The site on this Devosia gene transfer agent family protein posed a problem of mixed chemistry. Its helices display leucine, isoleucine and tryptophan side chains right beside arginine, aspartate and asparagine, so a binder has to cover greasy surface without leaving polar groups buried and unpaired. The binder here was a nanobody (VHH) of 121 residues, numbered sequentially along its chain rather than by an antibody scheme. All structures and outcomes were computed, and no statement about binding was checked by experiment.

Target sequence: MHNAFFGDRERDFSLTPHLIPELEKLTGKEIAAIIEGTRRMGYAEMVHAVRLGLIGAGAHPQEAAELVQTYVEAHPLGELHLLALNILTDLWTGTSEGVTDEVAA

Starting nanobody: QVQLQESGGGLVQPGGSLRLSCAASGRISRNNIMSWFRQAPGKEREFVAVAYRGNIFTFYADSVQGRFTVSRDDAKNTVYLQMNSLKPEDTAVYYCAIDDGSSFREEDLYWGQGTQVTVSS

In silico complex, binder last:
């Protein structure tokens, strides 16, 4: 799970593995191509990763779509890119809820 | 606070290779991002490369694309920079940096002391 200020408050993002089929459907690409497309600042890849990240963290689908549309109209594309990179990194590493944060003190 | 320790710098001939390492210790954010910057004499510090956890995403400055490879060992909180086909213009102090969050803004980075790389015939 990733947390970031988004729109008018801090929000959680959790693109869970069971949402991967929907991400593939929305982009028309397999997950590997979506990851590579996000690296290259692919707009559809970034927008759908962020929107499904909101949905996976509990946002209503219509609300998530409106939040993302409002965000992209008000913020530099680079900020959307950084957010999408973090969401996909959490999906890739699988470290959000199943791993204690025990890096040596 | 986090501590960064770079190593692997030195003198090398043009066309040669070096491998830099940077180990992070202390309080390290779960979502840390590790990167390399460099500063040549009389020039501003410039971005070189960045690696996200799991090596899922890596990015490079245009000047090093295809010659340098960044990677990380997340278990050791260590980032590496493999530098191949080195040129005199790669001569600089190389700095390791770590982001204590999801942001990639220079003001939010923690910096190492740097390691000198000199490419000279």
């Amino acid at each position: 799970m990733h947390n970031a200020f988004f729109g008018d408050r801090e929000r959680d993002f959790s693109l869970t593995p069971h949402l991967i089929p929907e991400l593939e459907k929305l982009t028309g690409k397999e997950i590997a191509a979506i990851i590579e497309g996000t690296r290259r600042m692919g707009y559809a890849e970034m927008v759908h990763a962020v929107r499904l990240g909101l949905i996976g963290a509990g946002a209503h689908p219509q609300e998530a779509a409106e939040l993302v549309q409002t965000y992209v109209e008000a913020h530099p594309l680079g900020e959307l890119h950084l957010l999408a990179l973090n969401i996909l990194t959490d999906l890739w590493t699988g470290t959000s809820e199943g791993v204690t944060d025990e890096v040596a003190a | 606070q986090v501590q960064l320790q770079e190593s692997g710098g030195g003198l090398v001939q043009p066309g040669g290779s070096l491998r830099l390492s940077c180990a992070a210790s202390g309080r390290i954010s779960r979502n840390n991002i590790m990167s390399w910057f460099r500063q040549a004499p009389g020039k501003e510090r410039e971005f070189v490369a960045v690696a996200y956890r799991g090596n899922i995403f890596t990015f490079y400055a245009d000047s090093v694309q295809g010659r340098f490879t960044v990677s990380r060992d997340d278990a050791k909180n260590t980032v590496y920079l493999q530098m191949n086909s080195l040129k005199p213009e790669d001569t600089a102090v190389y700095y390791c940096a770590i982001d204590d969050g999801s942001s990639f803004r220079e003001e939010d980075l923690y910096w190492g002391q740097g390691t000198q790389v000199t490419v000279s015939s």

In the starting model, CDR2 supplied most of the interface. Its Tyr52, Ile56, Phe57 and Phe59 lay against the target's helices, Arg53 formed a salt bridge with target Asp90, and the backbone at Ile56 and Thr58 hydrogen-bonded to target Arg39. From CDR1, Arg30 reached the backbone of target Met1. Each round made one swap in the template, meaning the best design up to that point, and was judged against it. Swaps always refer to the nanobody.

The first round was G26L, in CDR1, where the glycine only grazed Ala104 in the target's tail. The variant scored far below the template, and no reliable bound arrangement emerged. So faint a contact does not explain the loss. Glycine allows backbone angles that leucine resists, so the shape of the loop may have been at stake.

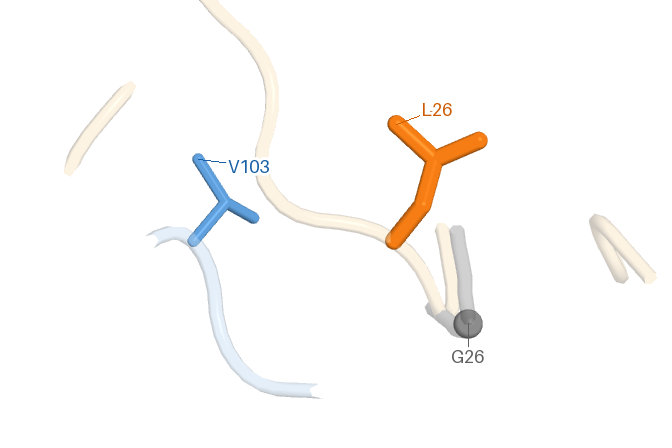
G26L laid onto the template's pose near target Val103, with the old residue in gray, the new one in orange and target residues in blue. The close-ups each come from a single predicted structure, whose polar contacts are dashed; the discussion ignores those that don't recur across predictions.

N31D placed a negative charge in CDR1, at an asparagine that lightly brushed target His2 and Asp90. This swap was computed to be strongly unfavorable, leaving the complex without a dependable model. Aspartate is almost the same shape as asparagine, which points to charge as the likely cause: the new carboxylate would have sat near that of Asp90.

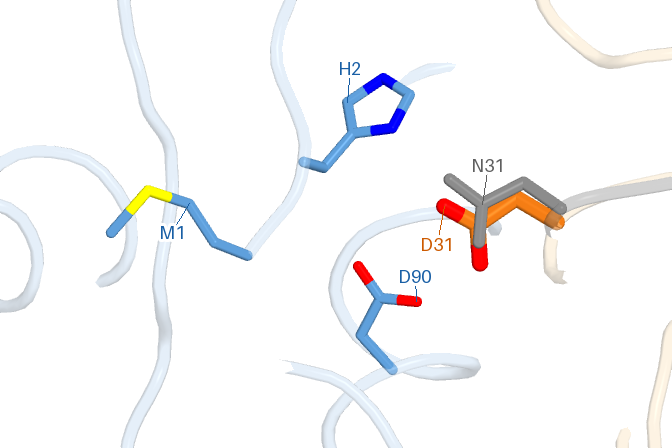
N31D superimposed on the template's pose, with target Met1, His2 and Asp90.

Next came I33L, also in CDR1, whose isoleucine had only marginal contact with target Asn86. It was predicted to impair binding severely, and the nanobody could not be placed with confidence. The contacts offer little explanation. Moving the side chain's branch point away from the backbone may have disturbed how the loop was supported.

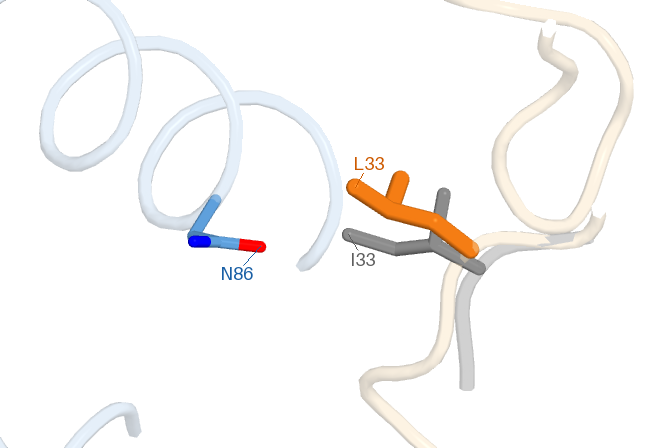
I33L overlaid on the template's pose beside target Asn86.

F59Y added a hydroxyl to a CDR2 ring that rested against target Arg39, His81 and Leu85. The expected result was a large reduction in affinity, with no trustworthy pose in which to inspect the tyrosine. One reading is that the ring's surroundings were closely fitted and offered a hydroxyl neither room nor a partner.

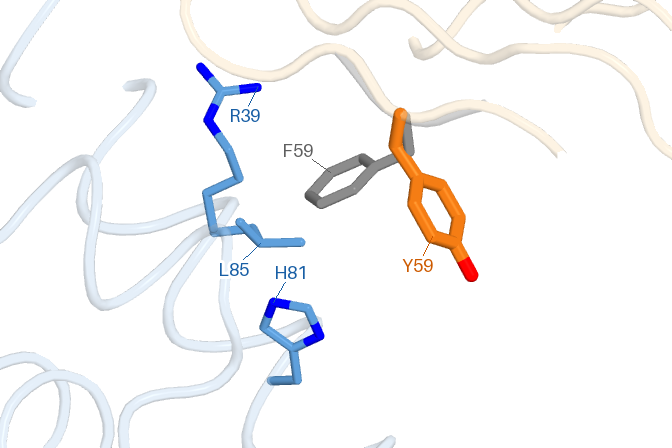
F59Y laid onto the template's pose among target Arg39, His81 and Leu85.

In G54K, lysine replaced a CDR2 glycine at the edge of contact with target Trp92 and Thr93. This design fell far below the template in score, and its docking was uncertain. A side chain here may have strained the CDR2 turn or crowded the end of the target helix. The template remained the starting design.

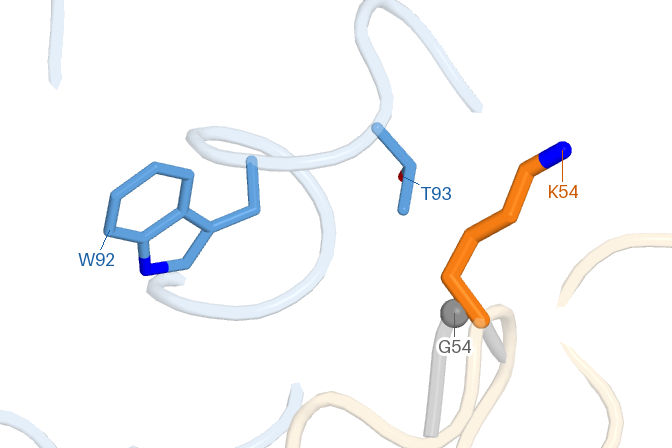
G54K with target Trp92 and Thr93.

Y52F removed the hydroxyl from a CDR2 tyrosine that leaned on target Leu85. The swap was predicted to improve binding. Phe52 kept Leu85 and also reached target Leu82, while the backbone of Gly101 in CDR3 gained a hydrogen bond to target Asn86. A purely nonpolar ring probably suited these leucines better, and may have let CDR3 settle closer to the helix. Y52F was carried into the template.

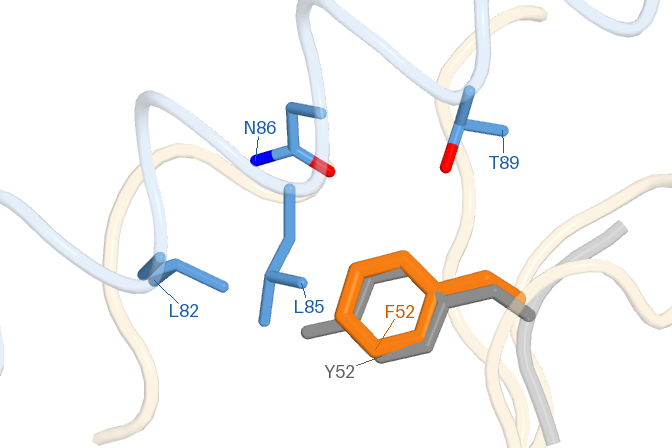
Y52F with target Leu82, Leu85, Asn86 and Thr89.

The following round tested F57S. In the template, this CDR2 phenylalanine nestled among target Ile35, Arg39, Leu85 and Leu88. Serine was computed to be highly unfavorable and yielded no convincing complex. A small polar side chain would presumably have left this largely hydrophobic patch uncovered.

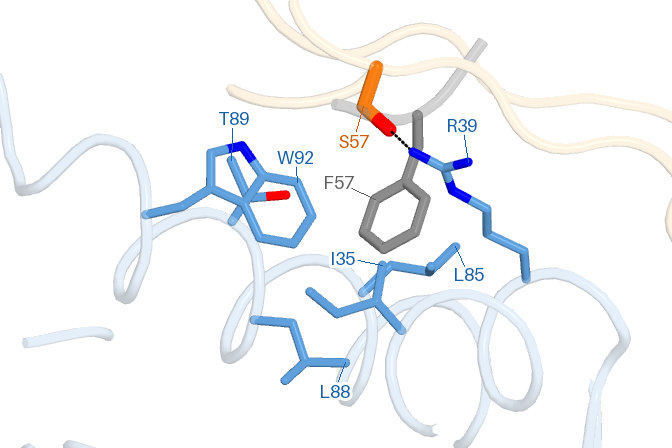
F57S with target Ile35, Arg39, Leu85, Leu88, Thr89 and Trp92.

F57T put threonine in place of the same ring, again facing target Ile35, Arg39, Leu85 and Leu88. It scored far below the template, with the binding mode unresolved. Threonine's extra methyl group evidently did little to replace the reach and surface of a phenyl ring.

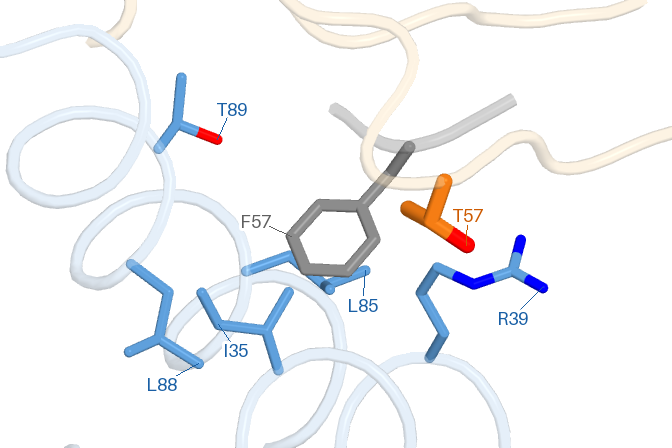
F57T amid target Ile35, Arg39, Leu85, Leu88 and Thr89.

With F57I, the phenylalanine covering that patch gave way to a fully nonpolar, branched side chain. Affinity was expected to drop sharply, and again no credible pose was found. Hydrophobicity alone therefore seemed insufficient. Isoleucine is shorter than phenylalanine and bulky near the backbone, so it may have been unable to span the distance between target Ile35 and the leucines.

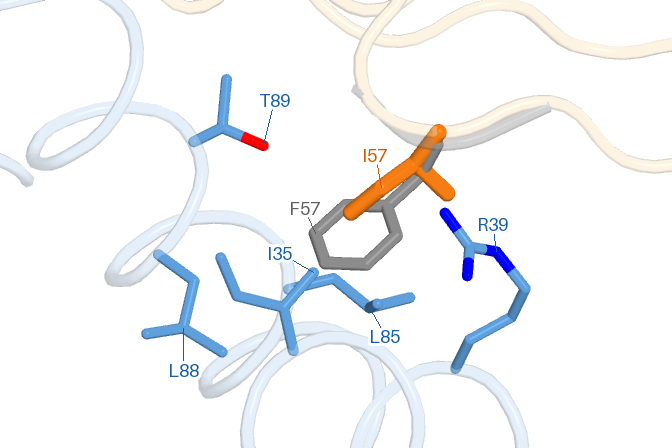
F57I superimposed on the template's pose, with target Ile35, Arg39, Leu85, Leu88 and Thr89.

F59V shortened the nearby aromatic residue, which in the current template lay against target Arg39 and Leu85. The prediction was for badly impaired binding, without a well-defined complex. Valine probably could not cover the leucine or offer the arginine a flat face. Taken with the tyrosine result, this suggested that position 59 needed the size of a ring and an unsubstituted tip.

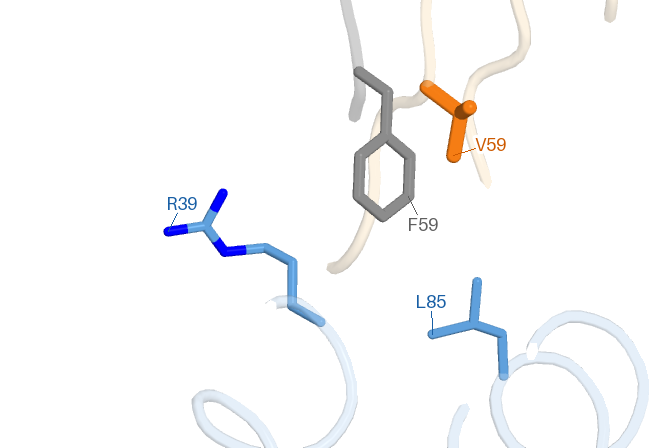
F59V beside target Arg39 and Leu85.

G54F introduced an aromatic ring at the glycine that skimmed target Trp92 and Thr93. The variant scored below the template. Phe54 did pack against both residues, and contacts appeared between the nanobody's Ser25, Gly26 and Arg27 and the target's Ala105, Val103 and Thr100, respectively. These additions do not account for the decline. Since lysine had also lost ground, any side chain may have carried a cost in this turn, which the ring's packing only partly repaid. Glycine was kept.

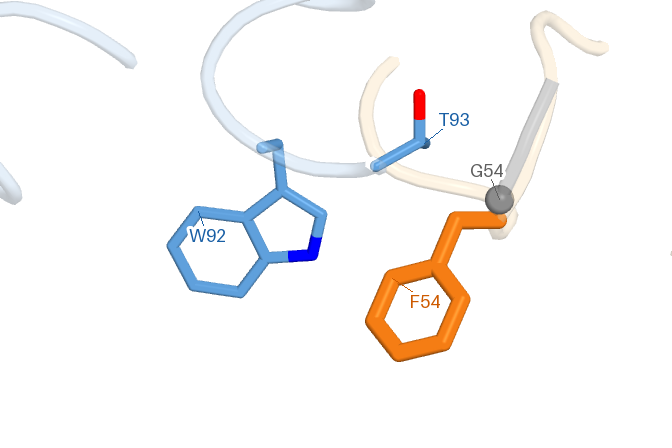
G54F against target Trp92 and Thr93.

F57Y retained the ring that sat among target Ile35, Arg39, Leu85 and Leu88, and extended it by a hydroxyl. This was computed to be very unfavorable, and the modelled placement was unreliable. Aromatic character was apparently not enough either. The hydroxyl may have clashed, or been buried with nothing to bond to.

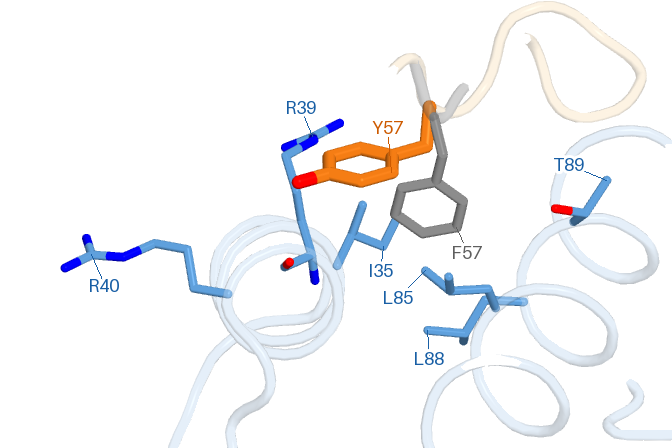
F57Y overlaid on the template's pose, with target Ile35, Arg39, Arg40, Leu85, Leu88 and Thr89.

F57Q offered a flexible side chain with an amide tip in place of the phenylalanine and its contacts with target Ile35, Arg39, Leu85 and Leu88. A steep loss of affinity was expected, and no firm pose resulted. Glutamine has some of the necessary length, but its amide would be costly to strip of water here. The substitutions at this position together implied a need for something large, flat and entirely nonpolar.

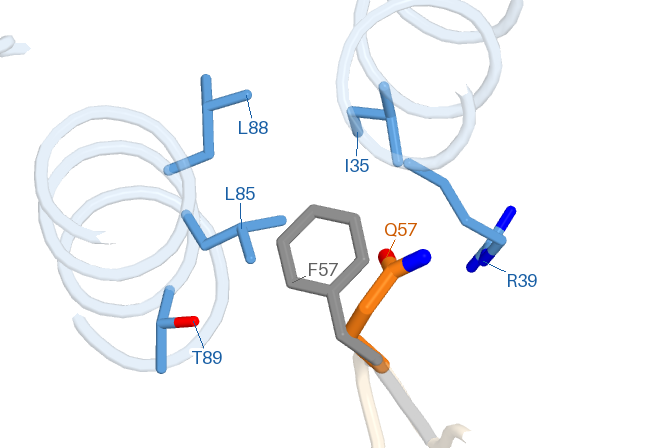
F57Q laid onto the template's pose among target Ile35, Arg39, Leu85, Leu88 and Thr89.

In CDR3, F104L exchanged a phenylalanine that made only glancing contact with target Leu82. The swap was expected to enhance affinity. Leu104 packed properly against Leu82, the residue that Phe52 also touched. The smaller, more adaptable side chain probably fitted a space that the rigid ring could not use well. The template now carried both Y52F and F104L.

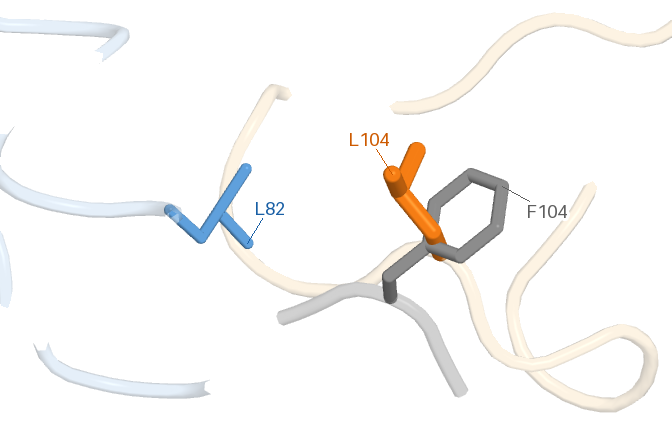
F104L next to target Leu82.

N31Y brought a large neutral ring to the CDR1 asparagine, then in slight contact with target Met1, His2 and Asp90. It scored about level with the template. Tyr31 found no stable partner on the target, and the pose shifted. The nanobody's Asn32 gained contact with target Thr89 and its Arg53 hydrogen-bonded to the backbone of target Gly94, but Phe52 and Leu104 both lost hold of target Leu82. These gains and losses may have cancelled. That bulk was tolerated where aspartate was not fitted the idea of charge repulsion at this position. The swap was not adopted.

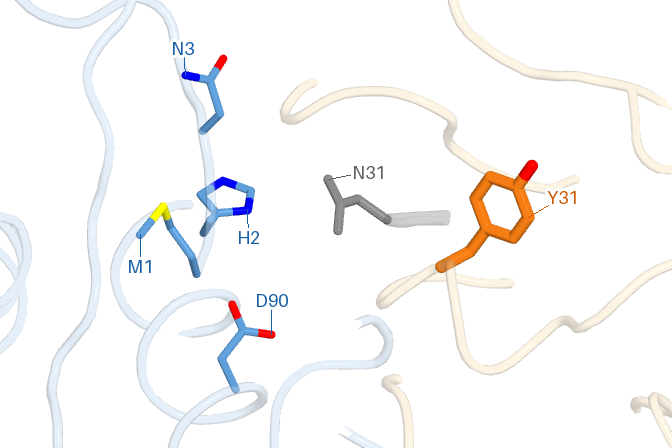
N31Y near target Met1, His2, Asn3 and Asp90.

F57T was then tried on the template containing Leu104, where Phe57 still met target Ile35, Arg39, Leu85 and Leu88. It was predicted to impair binding heavily, as before, and gave no dependable structure. The better packing in CDR3 apparently could not make up for the missing ring.

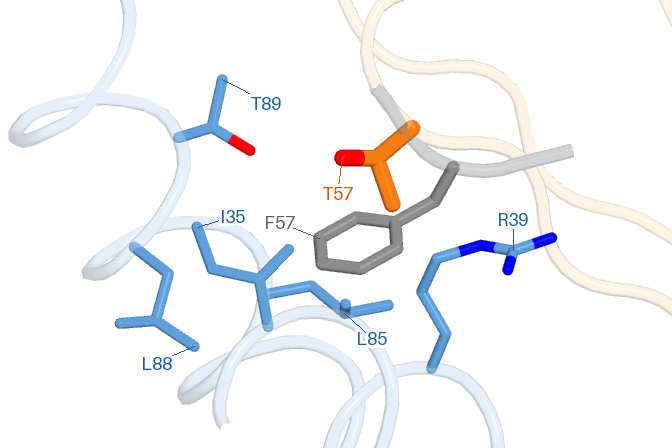
F57T in the Leu104 background, with target Ile35, Arg39, Leu85, Leu88 and Thr89.

S102G removed the side chain of a CDR3 serine that had scarcely reached target Leu82. The design scored above the template. The backbone of Gly102 formed a hydrogen bond to target Asn86, a role seen earlier for the neighboring Gly101. Glycine's flexibility and lack of bulk probably helped the loop present its main chain to the asparagine. This swap was kept.

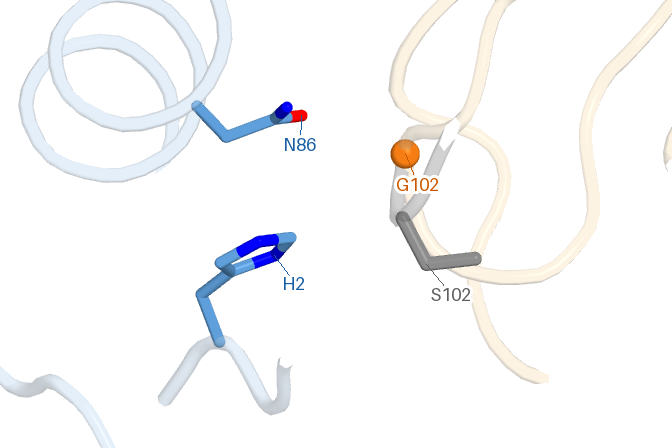
S102G with target His2 and Asn86, the previous nanobody being laid onto the new pose.

The best design overall combined Y52F, F104L and S102G. It scored far above the starting nanobody, and its interface was predicted with confidence.

Final nanobody: QVQLQESGGGLVQPGGSLRLSCAASGRISRNNIMSWFRQAPGKEREFVAVAFRGNIFTFYADSVQGRFTVSRDDAKNTVYLQMNSLKPEDTAVYYCAIDDGGSLREEDLYWGQGTQVTVSS

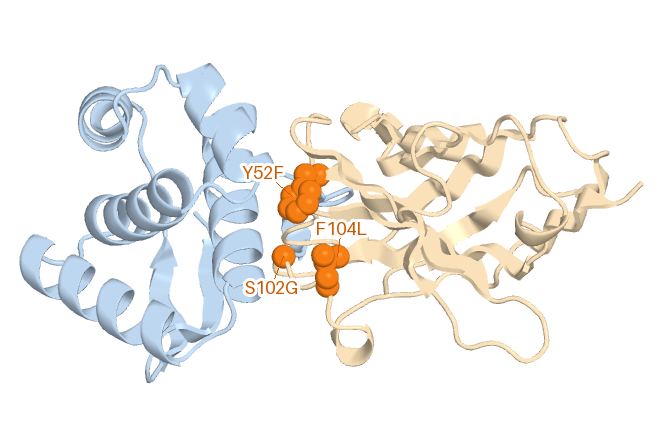
The whole final complex, with the target in pale blue, the nanobody in pale orange and the positions that differ from the start as orange spheres.

For this target, the predictions favored a nonpolar CDR2 face laid along the helices. Phe57 covered target Ile35, Arg39, Leu85 and Leu88, and Phe59 met target Arg39, His81 and Leu85. Neither accepted any replacement tried. Phenylalanine was also preferred to tyrosine at position 52, against target Leu82, Leu85 and Thr89, while leucine at 104 suited target Leu82 better than a ring did. Ile56 completed this face against target Ile35, Thr89 and Trp92, although it was never varied.

Around that core, the final model paired the target's polar groups. The nanobody's Arg30 and Arg53 formed salt bridges with target Asp90, and its Asn32 hydrogen-bonded to target Asn86 and Asp90. The backbones of Thr58 and Gly102 bonded to target Arg39 and Asn86, respectively. Of these positions only 102 was tested, and glycine was favored there over serine.

The predictions argued against hydroxyls on the rings at 52, 57 and 59, smaller or polar replacements for Phe57, a shortened side chain at 59, and a negative charge at 31 near target Asp90. They also favored leaving Gly26, Ile33 and Gly54 in place, even though those residues had little direct contact with the target.